# Designing a minibinder for angiopoietin-related protein 2

The target is the fibrinogen C-terminal domain of human angiopoietin-related protein 2.

Target sequence: DKPSGPWRDCLQALEDGHDTSSIYLVKPENTNRLMQVWCDQRHDPGGWTVIQRRLDGSVNFFRNWETYKQGFGNIDGEYWLGLENIYWLTNQGNYKLLVTMEDWSGRKVFAEYASFRLEPESEYYKLRLGRYHGNAGDSFTWHNGKQFTTLDRDHDVYTGNCAHYQKGGWWYNACAHSNLNGVWYRGGHYRSRYQDGVYWAEFRGGSYSLKKVVMMIRPNP

Starting binder sequence: MSIKVITERLDYDGYTMELTITTSDEGIHLNMKLLDKNGEMQMHFQINLEADASEEEKQKYIEELKNKAKAFIEKQKRKR

The two are predicted to dock like this:
Amino acid sequence: DKPSGPWRDCLQALEDGHDTSSIYLVKPENTNRLMQVWCDQRHDPGGWTVIQRRLDGSVNFFRNWETYKQGFGNIDGEYWLGLENIYWLTNQGNYKLLVTMEDWSGRKVFAEYASFRLEPESEYYKLRLGRYHGNAGDSFTWHNGKQFTTLDRDHDVYTGNCAHYQKGGWWYNACAHSNLNGVWYRGGHYRSRYQDGVYWAEFRGGSYSLKKVVMMIRPNP
Amino acid sequence: MSIKVITERLDYDGYTMELTITTSDEGIHLNMKLLDKNGEMQMHFQINLEADASEEEKQKYIEELKNKAKAFIEKQKRKR
């Protein structure tokens, strides 16, 4: 009886009566891009399209440009949705970004950005980020206006390739105030020559790898 | 448990190199922040060393951080 999809995002699925958090088929308006996403319909007010998730270290995030472009991982576990998919999703209208984070002691914090959009691949998926709100501290605004960098495509502000040190793909500056696509280290505290963990500097610092991270988007008209 | 924190600041071409060295029984942490004339962070790079790292090894990585900051500054000049 309720429409069965595909939807422009998880909010449309929620508005069509689908209030269960699960895997959904999403197709951004005016595209031929059909993708699977995890929809979080239970995190108030629902309608959250998950674009990145970390929880157990099962997926390797130290990937090349093409892989970051297309997406990788497991939609029901750890994954990166893909830069091209995120670009089309975030250019359907104004989307806000919610980053939820959990440390190894069970503390949960969040950072919310009033707008979140990627520029097209011809601009190397440059990050456009709105005003911060939350209790995690702001570790993402320093990356605003930066282009995406991977191990084989250096678009950061640094003289070398930040991805080689940070072991991920991100909108690196010189280099990172946050590194959510970094190496997932069990137990939190870790030591490596260059700080390459899953970190949010304003929360637990760069020598602490977070246990759980979710990046998710929702329309913010 | 004893933690020593030393912060050194060096001006270079209108930037401030702020190097913080934290020594503890867990290791040595080298933190370089490069600040512009308005105090805005332009570069932030960190290196961890083992607690038993020699003074020579420590100075090698301190120099590496300073050279990264100088190279960053030279890159920014070419963009102007």
């Amino acid at each position: 009886d309720k429409p069965s999809g595909p939807w422009r995002d998880c909010l449309q699925a929620l508005e069509d009566g689908h209030d269960t958090s699960s895997i959904y088929l999403v197709k951004p308006e005016n595209t031929n891009r059909l993708m699977q996403v995890w929809c979080d319909q239970r995190h108030d007010p629902g309608g959250w399209t998950v674009i990145q998730r970390r929880l157990d270290g099962s997926v390797n995030f130290f990937r090349n440009w093409e892989t970051y472009k297309q997406g990788f991982g497991n939609i029901d576990g750890e994954y990166w949705l893909g830069l091209e998919n995120i670009y089309w999703l975030t250019n359907q209208g104004n989307y806000k970004l919610l980053v939820t984070m959990e440390d190894w002691s069970g503390r949960k914090v969040f950072a919310e950005y009033a707008s979140f959009r990627l520029e097209p691949e011809s601009e190397y998926y440059k990050l456009r980020l709105g005003r911060y709100h939350g209790n995690a501290g702001d570790s993402f605004t320093w990356h605003n206006g930066k282009q995406f960098t991977t191990l084989d495509r250096d678009h950061d502000v640094y003289t070398g390739n930040c991805a080689h040190y940070q072991k991920g793909g991100w909108w690196y500056n010189a280099c990172a105030h946050s590194n959510l696509n970094g190496v997932w280290y069990r137990g939190g505290h870790y030591r490596s020559r260059y700080q390459d963990g899953v970190y949010w500097a304003e929360f637990r610092g760069g020598s602490y790898s977070l246990k759980k991270v979710v990046m998710m988007i929702r329309p913010n008209p | 448990m004893s933690i020593k924190v030393i912060t050194e600041r060096l001006d270079y071409d209108g930037y401030t190199m702020e190097l913080t060295i934290t020594t503890s029984d867990e290791g040595i942490h080298l933190n370089m922040k490069l600040l512009d004339k308005n105090g805005e962070m332009q570069m932030h790079f960190q290196i961890n060393l083992e607690a038993d790292a020699s003074e020579e090894e420590k100075q090698k990585y301190i120099e590496e951080l300073k050279n990264k900051a100088k190279a960053f500054i030279e890159k920014q000049k070419r963009k102007r």

All structures and binding effects described here are computed, not observed in experiments.

## The third strand and the helix

Q: How does H29L/E40K/N67E alter the starting binder's interaction with the target?

A: The predicted interaction is slightly diminished, so the starting design remains the current lead. Binder H29, on the third strand, only grazes target Q195, while E40 and N67 have no lasting target contact. The variant cannot be placed reliably, and the old contacts do not explain why.

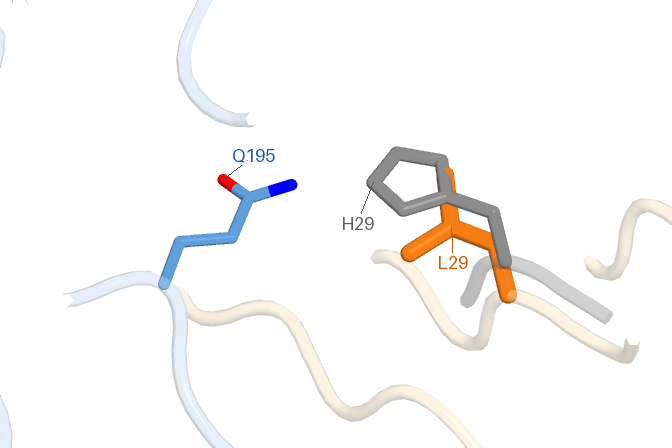
H29L is shown near target Q195, with the old side chain gray, the new one orange and the target blue. Only one of the repeated predictions is pictured each time, with dashes for its possible hydrogen bonds; a bond that most other predictions lack is treated as absent in the text.

Q: Good or bad for binding: E57Y/K68Q/K75V?

A: Probably bad, by prediction, and the edits are dropped. On the binder's helix, E57 forms a salt bridge with target R193, K68 hydrogen-bonds to target Y158 and Y165, and K75 bonds to the target backbone at V157 and Y158. Removing these charged groups together may cost too much, though the new pose is uncertain.

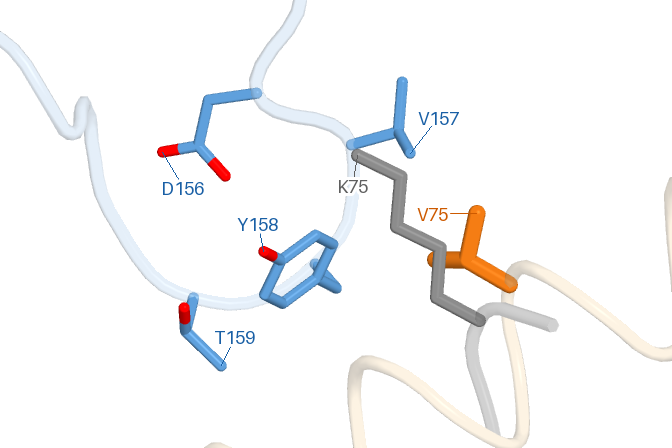
K75V is shown beside target D156, V157, Y158 and T159.

## The fourth strand and its surroundings

Q: Does V5T/F45H/F72L tend to improve or spoil binding?

A: It tends to improve predicted binding slightly, and becomes the current lead. On the fourth strand, binder H45 still rests against target Y158, Y165 and Y194, but leaves C175. The smaller binder L72 keeps target V157 and gives up A174, while position 5 stays off the interface. These contacts offer no clear reason for the gain.

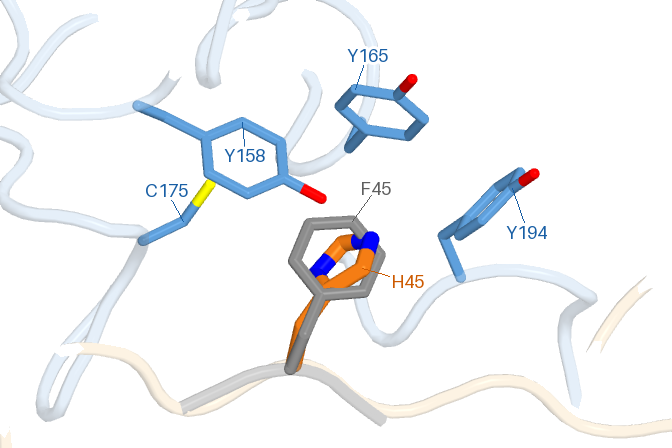
F45H is shown among target Y158, Y165, C175 and Y194.

Q: Would M41L/M43W/I47V hurt the binder's grip?

A: Yes, predicted binding weakens greatly, and the current lead stands. Binder M41, in a loop, lies against target W142, M43 against target Y158 and A174, and I47 against target R193 and Y194. No dependable pose emerges. All the replacements are hydrophobic, so the trouble may be shape.

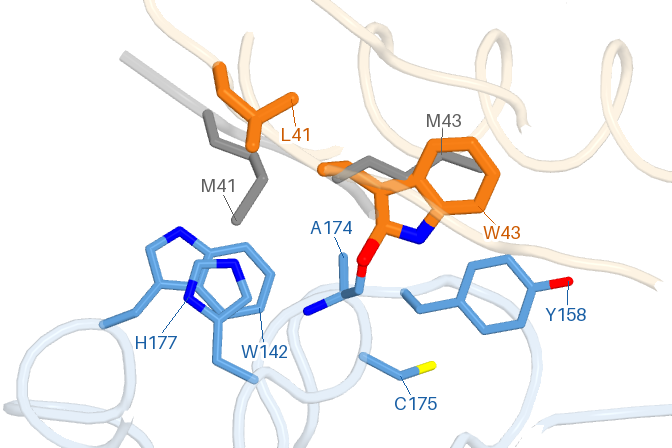
M43W and M41L are shown with target W142, Y158, A174, C175 and H177.

Q: What does H44V/N48E/K68Y do to the interaction?

A: The modelled interaction is diminished, so this step is discarded. The binder's strand keeps its backbone pairing with target A174, C175 and R193. However, binder E48 loses the bond to the backbone of target S192, plausibly because glutamate lacks asparagine's hydrogen-bond donor, and bonds to target S207 instead. Binder Y68 also trades target Y158 and Y165 for V157 and C175.

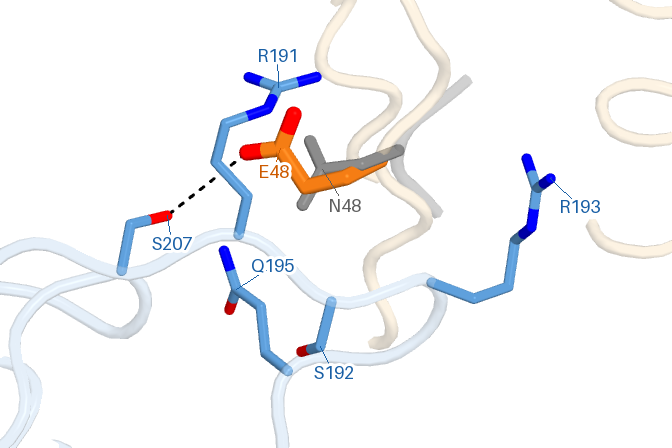
N48E is shown with target R191, S192, R193, Q195 and S207.

Q: Is E26W/Q76Y good or bad for binding?

A: Bad, by prediction, and neither edit stays. Binder E26 bonds to target R191 through its own loop backbone, and binder Q76 just brushes target V157. With no reliable pose for the variant, the cause is unclear.

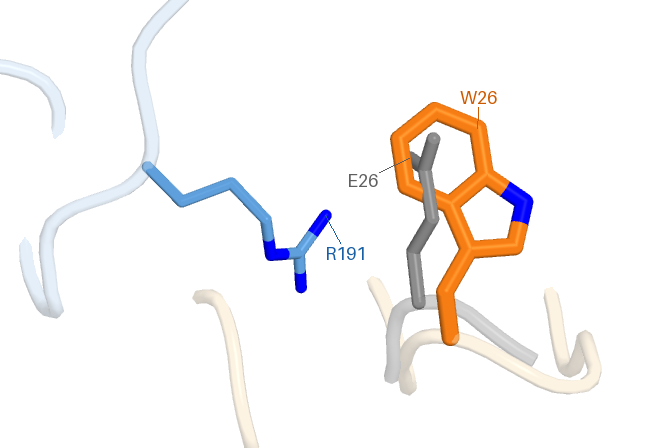
E26W is shown near target R191.

Q: Could you tell me whether H45F/Q46P/K68I improves or spoils binding?

A: It improves computed binding and becomes the current lead. Binder F45 regains target C175, keeping Y165 and Y194 but leaving Y158. Binder P46 still leans on target Q195, without glutamine's hydrogen bond, and binder I68 only skims target T159 and Y165. The lost polar contacts seem dispensable here, but no single edit can take the credit.

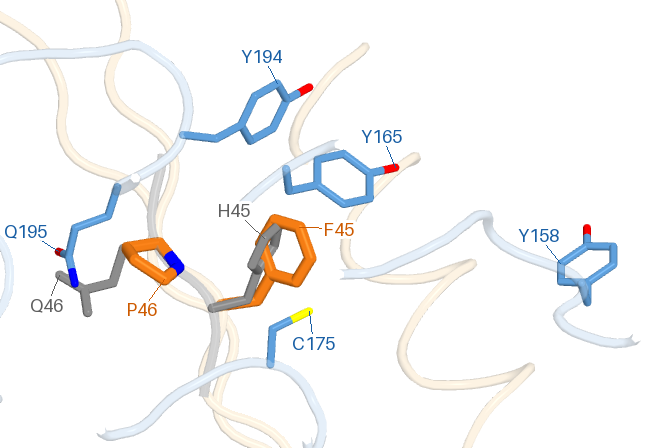
H45F and Q46P are shown with target Y158, Y165, C175, Y194 and Q195.

Q: Would H44Y/N48E/Y61V loosen the binder's hold?

A: Yes, binding is expected to weaken sharply, so the current lead stays. Binder H44 and N48 pair with the target's backbone, and binder Y61 rests on and hydrogen-bonds to target R193. Valine lacks tyrosine's reach and hydroxyl. N48E again features in a setback, but it is never tested alone, and this pose is unresolved.

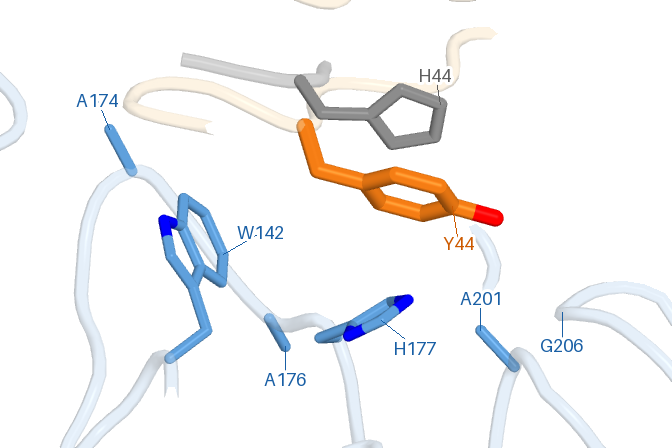
H44Y is shown with target residues including W142, A174, A176 and H177.

Q: How does L35F/P46G change the interaction?

A: The predicted interaction is enhanced, and both edits join the current lead. Binder G46 forms a backbone-to-backbone hydrogen bond with target Q195, where proline only packed. Glycine has the backbone NH that proline lacks, which may explain the gain. Binder F35 makes no steady target contact, though it could help indirectly.

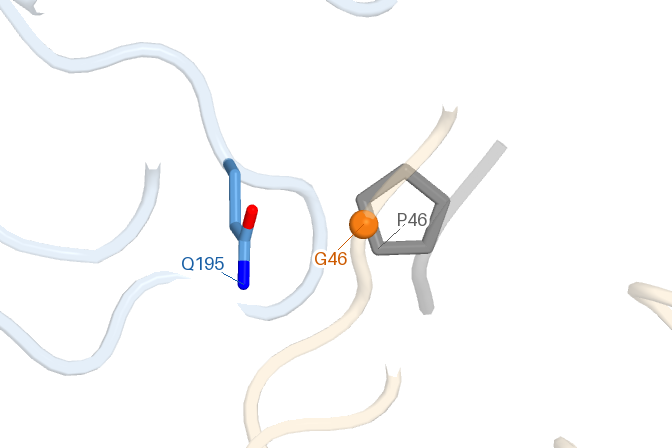
P46G is shown beside target Q195.

Q: Good or bad for binding: M32L/G46P/A71E?

A: Bad, as modelled, so the edits are set aside. Binder P46 gives up the backbone bond to target Q195, consistent with the previous step. Binder E71 gains a hydrogen bond to target T159, apparently too little to compensate, and binder L32 sits outside the interface.

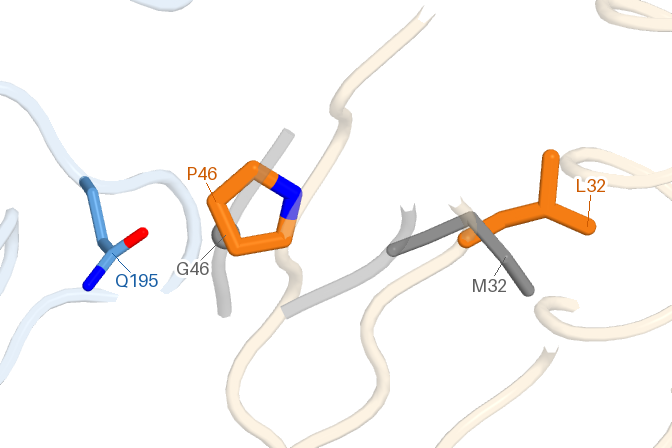
G46P and M32L are shown with target Q195.

Q: Is Q42F/G46Q/E64W likely to improve or spoil binding?

A: It is predicted to spoil it, and the current lead is unchanged. The binder adopts a different pose, with its F42 near target N32, its Q46 bonded to target Q70 and its W64 against target L25 and Q36. Losing the hydrogen bond from binder E64 to target Y194 may contribute to the move.

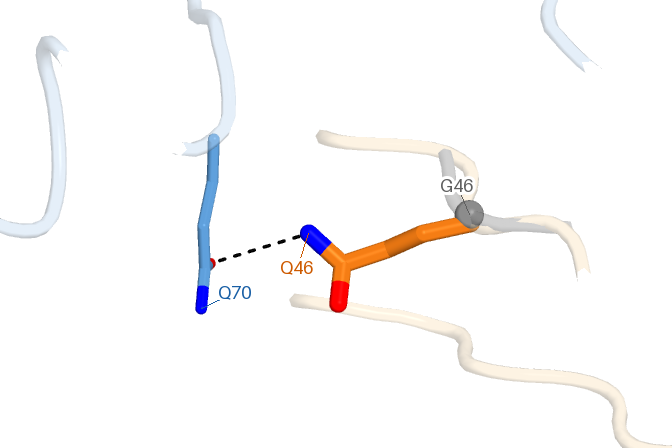
G46Q is shown near target Q70, with the old binder laid onto the new pose.

## The loops and neighboring strands

Q: Would I6T/E26Y/F45R hurt the binder's grip?

A: No, predicted binding improves, making this the current lead. Binder R45 lies against target Y165 and C175 but leaves Y194. Arginine can suit an aromatic surface, offering a long stem and a charge attracted to ring faces. Binder Y26 keeps target H189 while losing the backbone bond to R191, and binder T6 has no steady contact. Binder H29 also gains a hydrogen bond to target S207. Which change matters most is unknown.

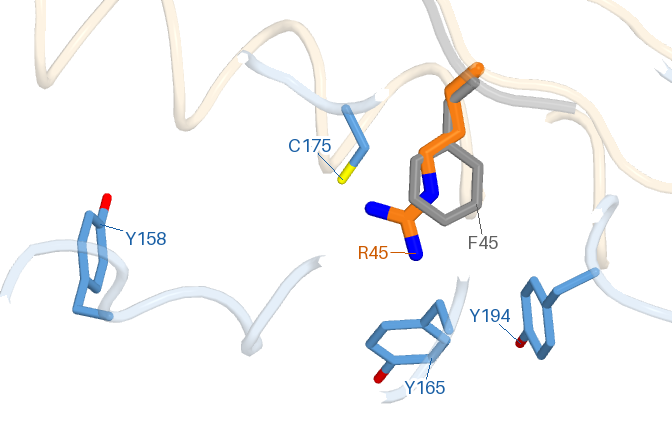
F45R is shown among target Y158, Y165, C175 and Y194.

Q: How does M41L/Y61Q affect the interaction?

A: The computed interaction is greatly diminished, and neither edit is kept. Binder M41 lies against target W142 and H177, while binder Y61 holds target R193. The variant has no trustworthy pose. Branched leucine may fit poorly, the tyrosine ring may be missed, or both.

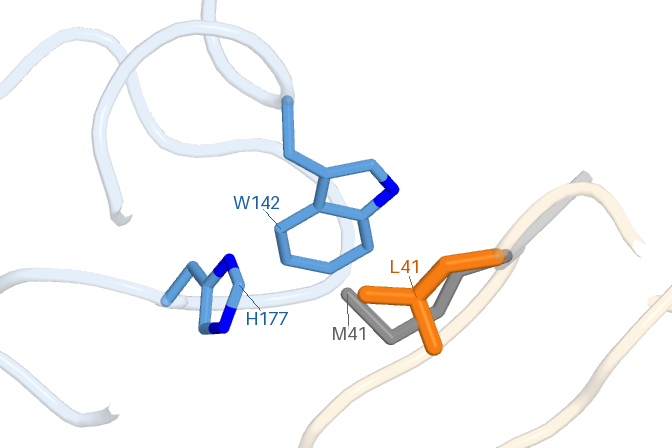
M41L is shown beside target W142 and H177.

Q: Is Y26H/H29Q/M41K good or bad for binding?

A: Bad, by prediction, so the current lead holds. Binder H26 retains target H189, and binder K41, unbranched like methionine, retains target W142 and hydrogen-bonds to H177. But binder Q29 loses the hydrogen bond to target S207, and binder Y61 loses its bond to target R193. These losses may outweigh the new bonds.

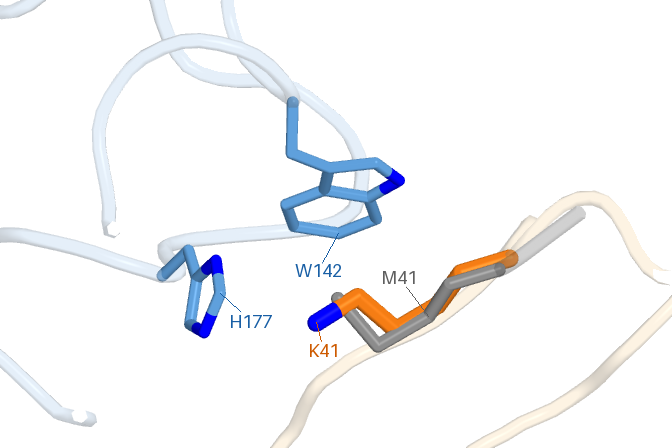
M41K is shown beside target W142 and H177.

Q: Does H29Q/M43V tend to improve or spoil binding?

A: It tends to spoil predicted binding slightly, and is not carried forward. Binder position 43 only brushes target W142 and A174, before and after. Binder Q29 again touches target S207 without histidine's hydrogen bond, a plausible small cost.

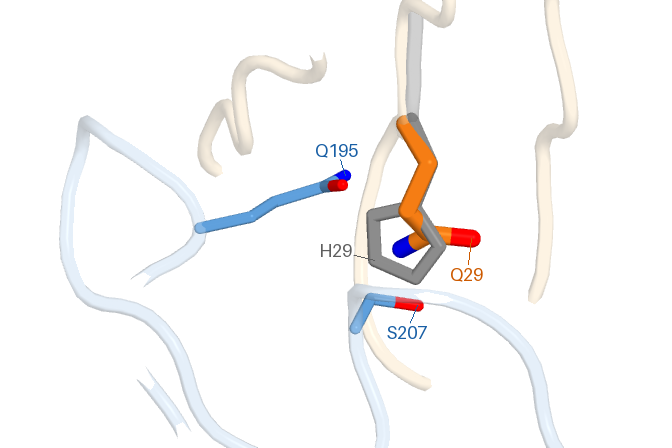
H29Q is shown with target Q195 and S207.

Q: Would Q42W/G46L/I47Q weaken the binder's hold?

A: Yes, modelled binding falls steeply, and the current lead remains. Binder Q42 and, by now, G46 touch the target only lightly, while binder I47 rests on target Y194. Added bulk could crowd the strand, and glutamine could suit that ring poorly, but the new pose is too uncertain to tell.

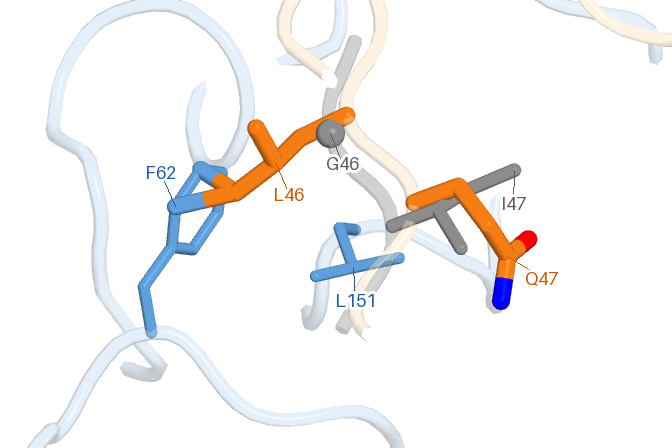
G46L and I47Q are shown with target F62 and L151, with the old binder laid onto the new pose.

Q: How does Y26T/H29N/M41V alter the interaction?

A: The predicted interaction is greatly diminished, and the edits are discarded. Binder Y26 meets target H189, H29 meets target S207, and M41 meets target W142 and H177. Each replacement is shorter and may fail to reach its partner, although no reliable pose confirms this.

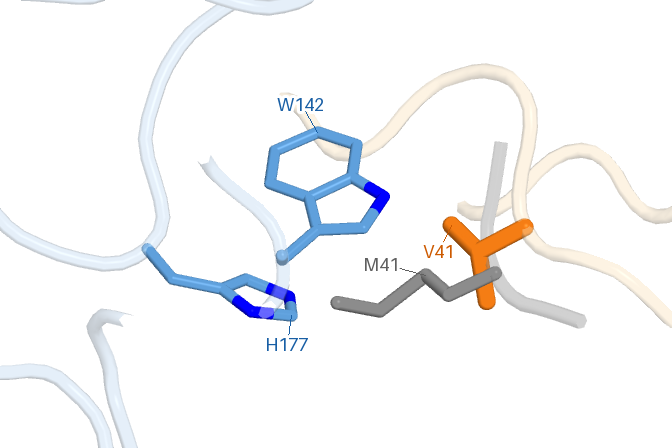
M41V is shown beside target W142 and H177.

## The whole interface

The best design comes from the I6T/E26Y/F45R step and differs from the start by V5T/I6T/E26Y/L35F/F45R/Q46G/K68I/F72L. It is predicted to bind far better than the start, with moderate confidence in its interface.

Final sequence: MSIKTTTERLDYDGYTMELTITTSDYGIHLNMKLFDKNGEMQMHRGINLEADASEEEKQKYIEELKNIAKALIEKQKRKR

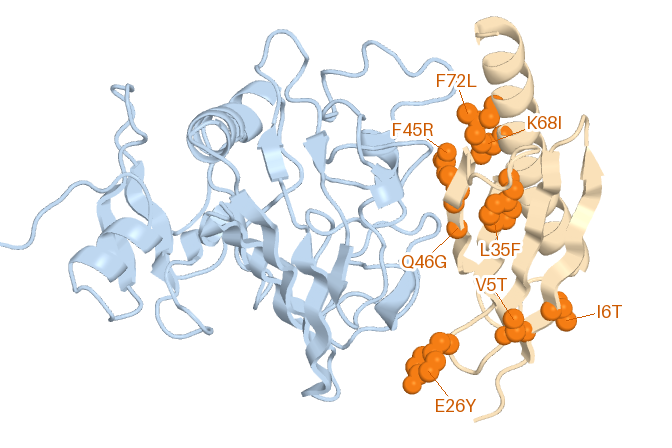
The final complex is shown with the target pale blue, the binder pale orange and side chains that differ from the start as orange spheres.

The predictions favor a binder strand that pairs with the target's backbone, through H44 at target A174 and C175 and through N48 at target R193. Along it, they favor arginine at 45 against target Y165, with aromatic rings also tolerated, glycine at 46, and hydrophobic I47 against target Y194.

Around that strand, they favor long, unbranched M41 against target W142 and H177, a ring at binder 26 against target H189, and H29 bonding to target S207. From the binder's helix, acidic E57 and aromatic Y61 engage target R193 and E64 bonds to target Y194, while loop residue E50 pairs with target R191.

They disfavor designs with branched residues at binder 41, bulk or proline in place of G46, glutamate at 48, or smaller side chains at 61. Because every step combines edits, each of these preferences remains an inference.